Side-chain swaps in a minibinder against a TfoX domain protein

A phenylalanine on a target loop, met by two of the binder's helices, is the landmark of this site. Beside it lie strands bearing nonpolar side chains and arginines, and a second loop rich in methionine. The target is a TfoX N-terminal domain-containing protein from Promicromonospora.

Target sequence: MAYDLALADEIRSVLDGEPELTERRMFGGLAFLVNGHLAVGVRGSGIIVRVGADAAEELVRTTAATRAMMGARVMTGWLDVGADSLGTEAELSAWVRRGVGYARSLPPK

Starting minibinder, 85 residues: SPFTLEEIKEYFTKQLKKIEDMIKNGASKEEVLKALYNLQNHQFIVFMIALSDVGEDDPEFDKLVKYIARRFKKLVSKVKKHFSQ

Computed backbone of the complex, before any changes:
């Protein structure tokens, strides 16, 4: 098991009652999709969150979140949020809601 | 769109090769297992983001996920066999 099961259960709790929510496993991680859009992913003890390009640039400046990368290439609009930034229910809920909020701003797939 | 499925395939094929080279160069079991763990986490990040670009029903995406997952599984088996002596 390559992702924190308790963290995944906490995310499910934040998302309780969210319409059109699905989950997908791949490569030992767990992805949460809203209306067919990836909102939040869980890997290890941290999360990956889609917030969009403008919000990502602001949040990198104002929080401990970092840009998601493939090698040296920036994955625009996606942030890596480490366990140290998820220590309270309020911190986790805020990140999860940012990801869901962005995903719901997109046309349904 | 910054990444094509072919670019992702090429990137992870190269990363798998790097771990094979670590084995050939005498890396410890602990070093190799850590590299495998880190690689799989990285695969998750990149493929999750690629899924967002192509959509859930893209058959080429699913084919690539299966291909890289199969390659990774074979490498894990090779590592276990190598260090089980």
């Amino acid at each position: 098991m390559a992702y924190d099961l308790a963290l995944a259960d906490e995310i499910r709790s934040v998302l309780d009652g969210e319409p059109e929510l699905t989950e997908r496993r791949m490569f030992g991680g767990l992805a949460f999709l809203v209306n067919g859009h990836l909102a939040v992913g869980v890997r290890g003890s941290g999360i990956i969150v889609r917030v969009g390009a403008d919000a990502a640039e602001e949040l990198v400046r104002t929080t401990a979140a970092t840009r998601a990368m493939m090698g040296a290439r920036v994955m625009t609009g996606w942030l890596d949020v480490g366990a140290d930034s998820l220590g309270t229910e309020a911190e986790l809920s805020a990140w999860v809601r940012r990801g869901v909020g962005y995903a719901r701003s997109l046309p349904p797939k | 769109s910054p990444f094509t499925l072919e670019e992702i395939k090429e990137y992870f094929t190269k990363q798998l090769k790097k771990i094979e080279d670590m084995i050939k160069n005498g890396a410890s079991k602990e070093e190799v297992l850590k590299a495998l763990y880190n690689l799989q986490n990285h695969q998750f990040i990149v493929f999750m983001i690629a899924l967002s670009d192509v959509g859930e029903d893209d058959p080429e995406f699913d084919k690539l996920v299966k291909y890289i997952a199969r390659r990774f599984k074979k490498l894990v088996s090779k590592v276990k066999k190598h260090f089980s002596q």

Every structure and binding effect here is computed, not measured. Each round makes its swaps in the parent sequence, the best binder so far.

1. Q: With methionine in place of Gln43 and leucine in place of Phe61, does the binder hold on as well as before? A: Yes, and it is predicted to do better. Met43 keeps the contact with target Phe27, plausibly suiting that ring better than a polar amide, while Leu61 gives up faint contacts with target Arg24 and Met26. Neither swap can be credited alone; both carry forward.

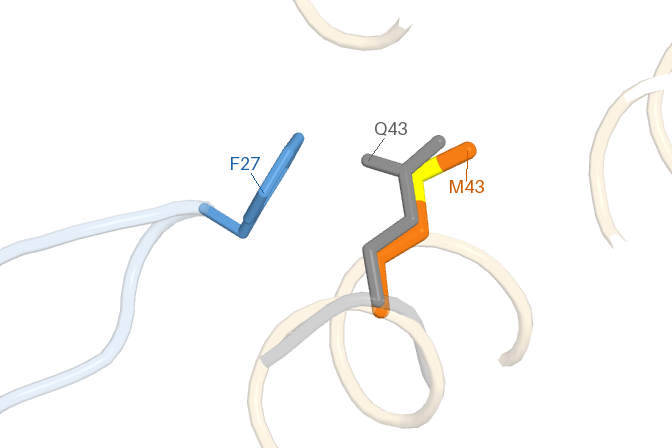
Methionine in place of Gln43 near target Phe27, with the old side chain gray, the new orange and the target's residues blue. In every panel, a dashed line is a polar contact in that particular model; the text goes by what most predictions agree on, which may be fewer bonds.

2. Q: Do arginines in place of Val46 and Met48 cost us any binding? A: Yes, the predicted loss is large. Arg46 forms a salt bridge with target Asp80, but Arg48 loses methionine's contacts with target Ala31, Gly41, Ile48 and Trp78. Putting charge on this nonpolar patch, close to the like charge of target Arg24, probably hurts.

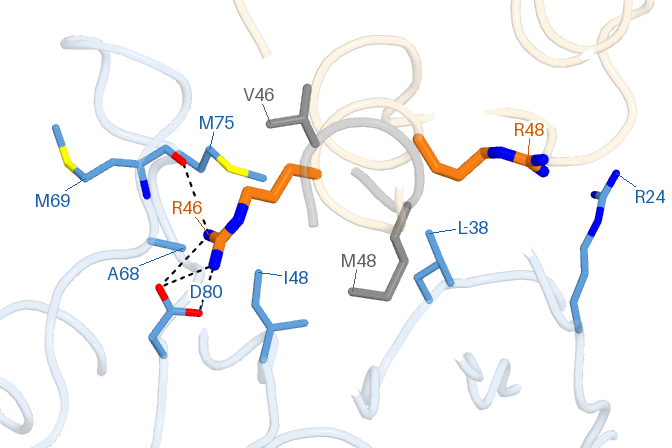
Arginines in place of Val46 and Met48, with target Arg24, Leu38, Met69 and Asp80.

3. Q: Does arginine in place of Gln40 make a weaker or stronger partner? A: Apparently neither, in the prediction. Both side chains lie against target Phe27, perhaps through their hydrocarbon stems. The parent sequence keeps glutamine.

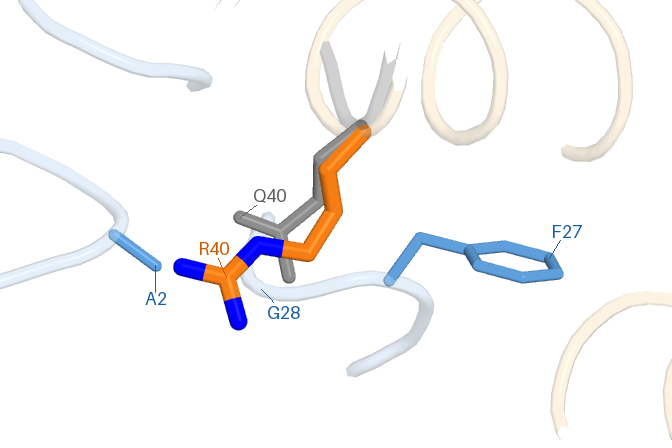
Arginine in place of Gln40, with target Ala2, Phe27 and Gly28.

4. Q: With tryptophan in place of Gln40 and leucine in place of Met43, is the hold as good? A: No, the modelled hold is far weaker. Both touch target Phe27, and Trp40 hydrogen-bonds to its backbone, but binder Ile68 and Ala69 lose contact with it. The bulky indole may disturb the fit around that ring, though leucine could share the blame.

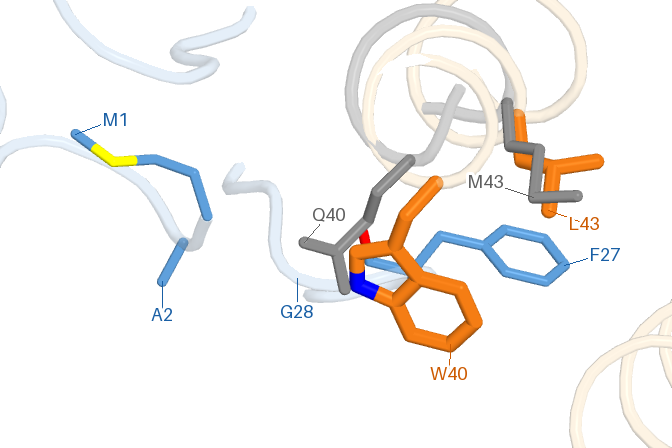
Tryptophan in place of Gln40 and leucine in place of Met43, with target Met1 and Phe27.

5. Q: Do tyrosine in place of His42 and tryptophan in place of Leu51 cost anything? A: Yes, predicted binding falls. Tyr42 lacks histidine's hydrogen bond to the backbone of target Met69. Trp51 trades target Leu38 for Leu33, and binder Met48 and Ser52 leave target Trp78. Either swap could be responsible.

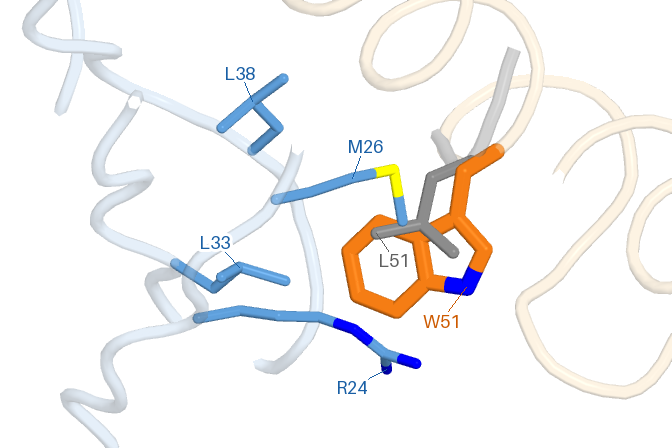
Tryptophan in place of Leu51, with target Arg24, Met26, Leu33 and Leu38.

6. Q: With proline in place of Phe3 and phenylalanine in place of Leu61, is the binder weaker or stronger? A: Stronger, by prediction. Pro3, in the binder's opening loop, meets target Met70, Arg73 and Met75 as phenylalanine does, and the restored Phe61 grazes target Arg24 and Met26. Proline may stiffen the loop, but its share is unknown. Both enter the parent sequence.

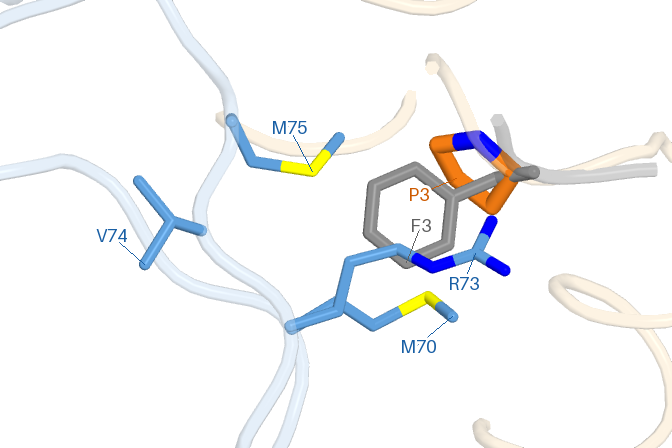
Proline in place of Phe3, with target Met70, Arg73 and Met75.

7. Q: With aspartate in place of Glu7 and histidine in place of Phe44, does the binder still hold as well? A: No, it is expected to hold less well. Asp7 preserves the salt bridge to target Arg73. Phe44 occupies a pocket formed by target Met26, Gly29 to Ala31, Gly41 to Arg43, and Ile48, whereas His44 shifts toward the target's Phe27 loop. A polar ring may suit that pocket poorly, though this pair cannot prove it.

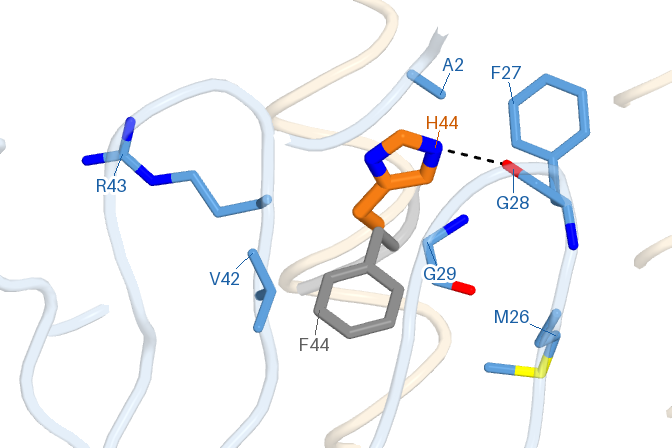
Histidine in place of Phe44, with target Phe27, Gly28, Gly29 and Arg43.

8. Q: Is there a price for leucine in place of Asn41 and phenylalanine in place of Met43? A: Yes, computed binding drops. Position 41 still rests on target Arg43 and position 43 on target Phe27, so the contacts do not explain the loss.

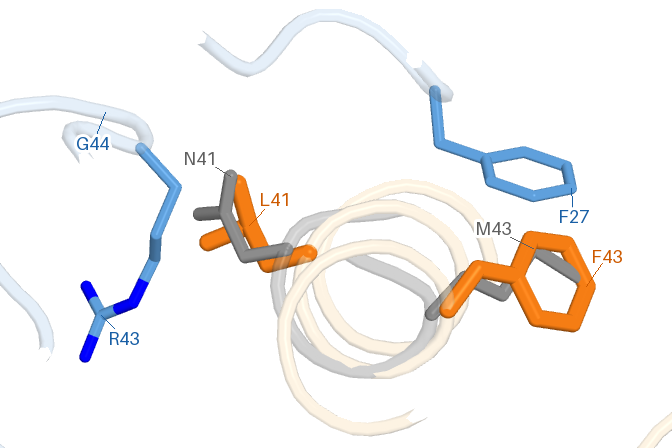
Leucine in place of Asn41 and phenylalanine in place of Met43, with target Phe27 and Arg43.

9. Q: Do tryptophan in place of Met43 and methionine in place of Phe44 make a weaker or stronger partner? A: Much weaker, as modelled. Trp43 stays on target Phe27, but Met44 misses most of the pocket, including target Leu30, Ala31, Gly41 and Val42. A flexible chain is probably a poor substitute for a flat ring, and tryptophan's bulk may contribute.

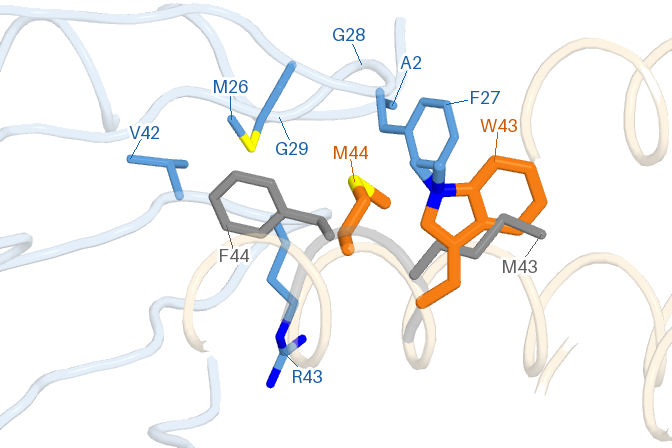
Tryptophan in place of Met43 and methionine in place of Phe44, with target Phe27, Val42 and Arg43.

10. Q: With phenylalanine in place of Leu51, does the binder hold on as before? A: Yes, about as well in the prediction. The ring keeps target Arg24 and exchanges target Met26 and Leu38 for Leu33, while binder Asp62 loses its salt bridge to that arginine. New packing may offset the losses. The parent sequence keeps leucine.

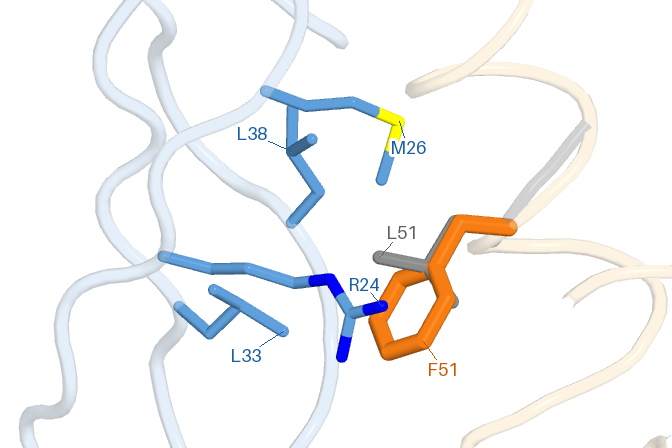
Phenylalanine in place of Leu51, with target Arg24, Met26, Leu33 and Leu38.

11. Q: Does alanine in place of Met48 cost us anything? A: No, it gains predicted binding. Methionine reaches across the target strands to Ile48 and Trp78, whereas alanine only brushes target Met26 and Leu38. However, binder Ser52 gains a hydrogen bond to the backbone of target Leu38, and the backbone of binder Asp53 gains one to target Lys109. A small side chain may let the helix settle more favorably. Ala48 carries forward.

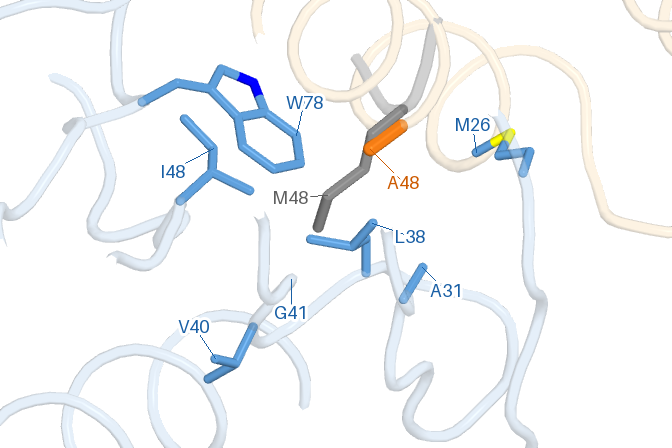
Alanine in place of Met48, with target Met26, Leu38, Ile48 and Trp78.

12. Q: Is the variant with tyrosine in place of Phe44 weaker or stronger? A: Far weaker, the prediction says. Tyr44 stays in the pocket and hydrogen-bonds to the backbone of target Leu30 and Val42, but loses target Ala31 and Ile48. Those bonds may not repay the cost of fitting in a hydroxyl and stripping away its water.

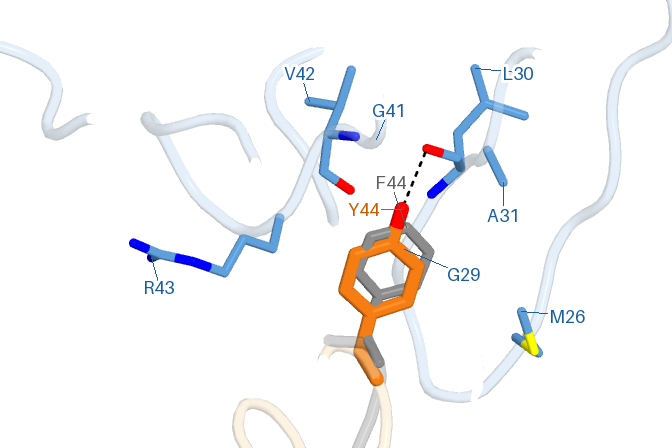
Tyrosine in place of Phe44, with target Leu30, Ala31 and Val42.

13. Q: With asparagine in place of Phe61, is the hold as good as before? A: No, the computed hold is weaker. In the parent sequence, Phe61 now leans on target Met26; Asn61 finds no lasting partner, and binder Phe47 loses that methionine too. A short polar side chain probably cannot support this nonpolar cluster.

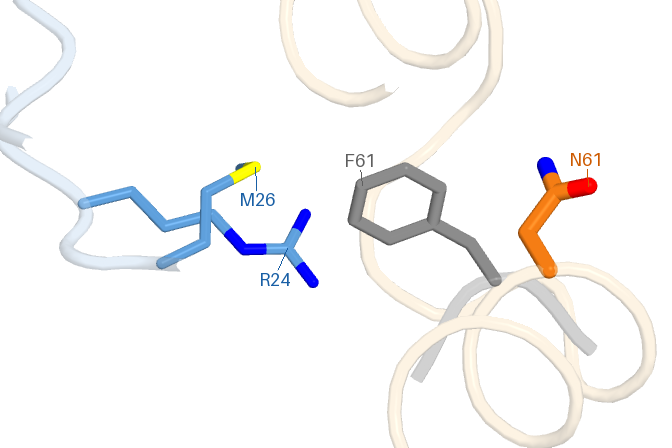
Asparagine in place of Phe61, with target Arg24 and Met26.

14. Q: Do isoleucine in place of Leu36 and alanine in place of Phe44 cost any binding? A: Yes, a great deal, as predicted. Position 36 has no consistent target contact either way, while Ala44 merely skims target Met26, Phe27, Gly29 and Arg43. The vacated pocket is the likelier cause, though the swaps are not tested separately.

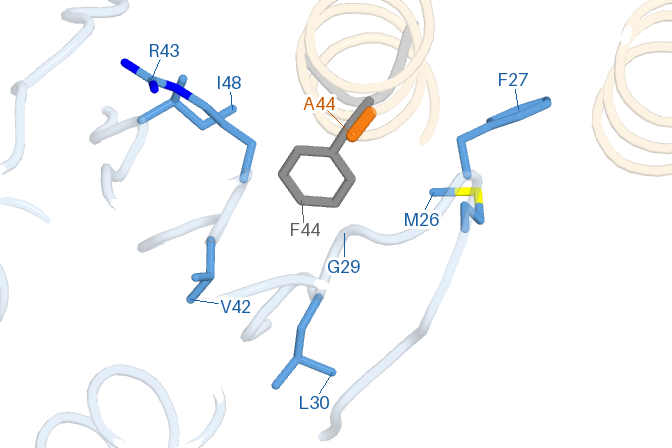
Alanine in place of Phe44, with target Met26, Gly29, Leu30 and Arg43.

15. Q: Does phenylalanine in place of Ile68 make a weaker or stronger partner? A: Neither, it appears from the computation. Both side chains reach target Phe27 from the third helix, suggesting that an aromatic ring adds little to an existing nonpolar contact. Isoleucine stays.

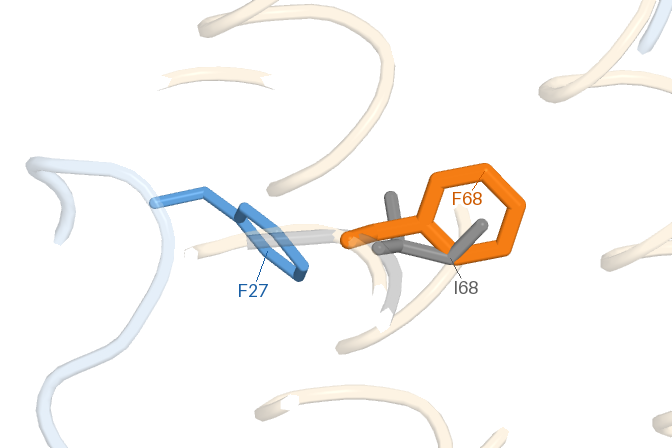
Phenylalanine in place of Ile68, with target Phe27.

16. Q: With threonine in place of Ile8 and asparagine in place of Phe47, does the binder hold as well? A: No, it is predicted to hold far less well. Position 8 only grazes target Met70 either way. Asn47 keeps target Phe27 but loses target Met26, as does binder Val65. Reduced nonpolar cover may explain this, although either polar swap could also unsettle the binder's fold.

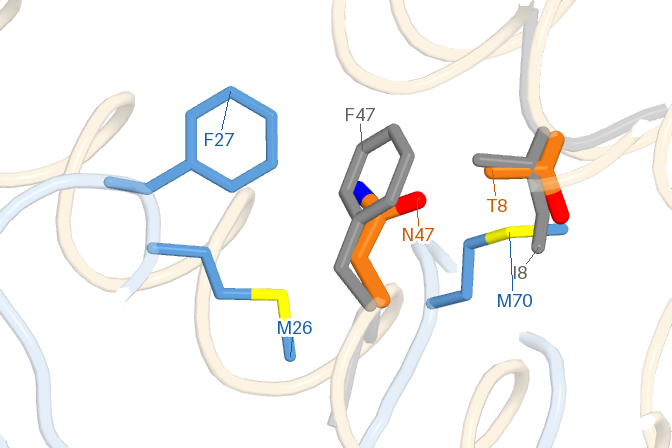
Threonine in place of Ile8 and asparagine in place of Phe47, with target Met26, Phe27 and Met70.

17. Q: Does alanine in place of Gln40 cost us anything? A: Yes, modelled binding declines. Ala40 keeps target Met1 but no longer reaches target Phe27. Since arginine is tolerated and the tryptophan variant fares poorly, a long, slender side chain seems to suit this position.

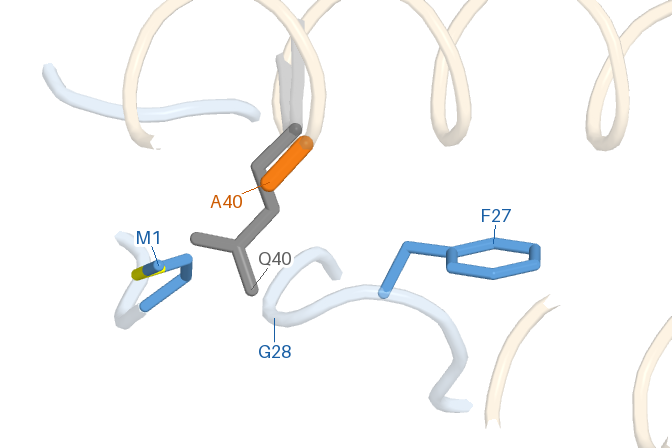
Alanine in place of Gln40, with target Met1, Phe27 and Gly28.

The best design is the parent sequence from round 11, with proline in place of Phe3, methionine in place of Gln43 and alanine in place of Met48; position 61 is again phenylalanine. Its interface is confidently modelled, and it is predicted to bind far better than the start.

Final sequence: SPPTLEEIKEYFTKQLKKIEDMIKNGASKEEVLKALYNLQNHMFIVFAIALSDVGEDDPEFDKLVKYIARRFKKLVSKVKKHFSQ

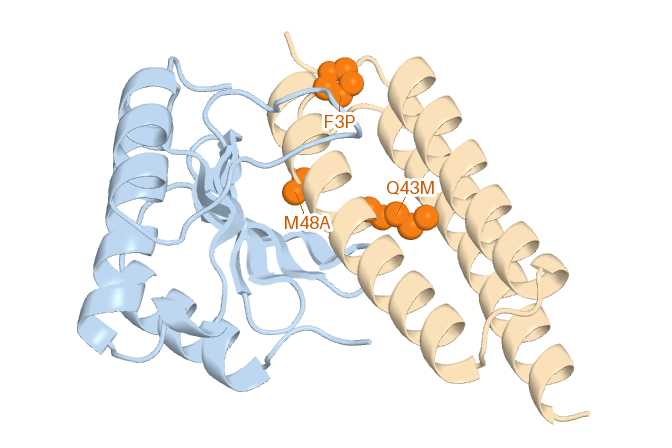
The final complex, target pale blue and binder pale orange, with side chains that differ from the start as orange spheres.

What, then, does this target want? Above all, the predictions favor phenylalanine at binder position 44, in the pocket on the target strands. Every variant replacing it fares worse, and one added hydroxyl is enough for a large loss. They also favor nonpolar cover for target Met26 and Phe27, supplied by binder Met43, Phe47, Phe61, Val65 and Ile68, with glutamine or arginine at position 40. At binder position 48, small alanine beats methionine despite touching less.

Around that center, the favored design sets Pro3 against the target's methionine-rich loop. It keeps salt bridges from binder Glu7 to target Arg73 and from binder Asp62 to target Arg24, along with a hydrogen bond from binder His42 to the backbone of target Met69.

In the binder, the predictions discourage alanine at 40 and asparagine at 61. On the less certain evidence of paired swaps, they also discourage arginines at 46 and 48, asparagine at 47, and bulky rings at 40 and 43. Phenylalanine at 51 or 68 brings no expected gain, and new hydrogen bonds or salt bridges seem poor compensation for disturbing the nonpolar center.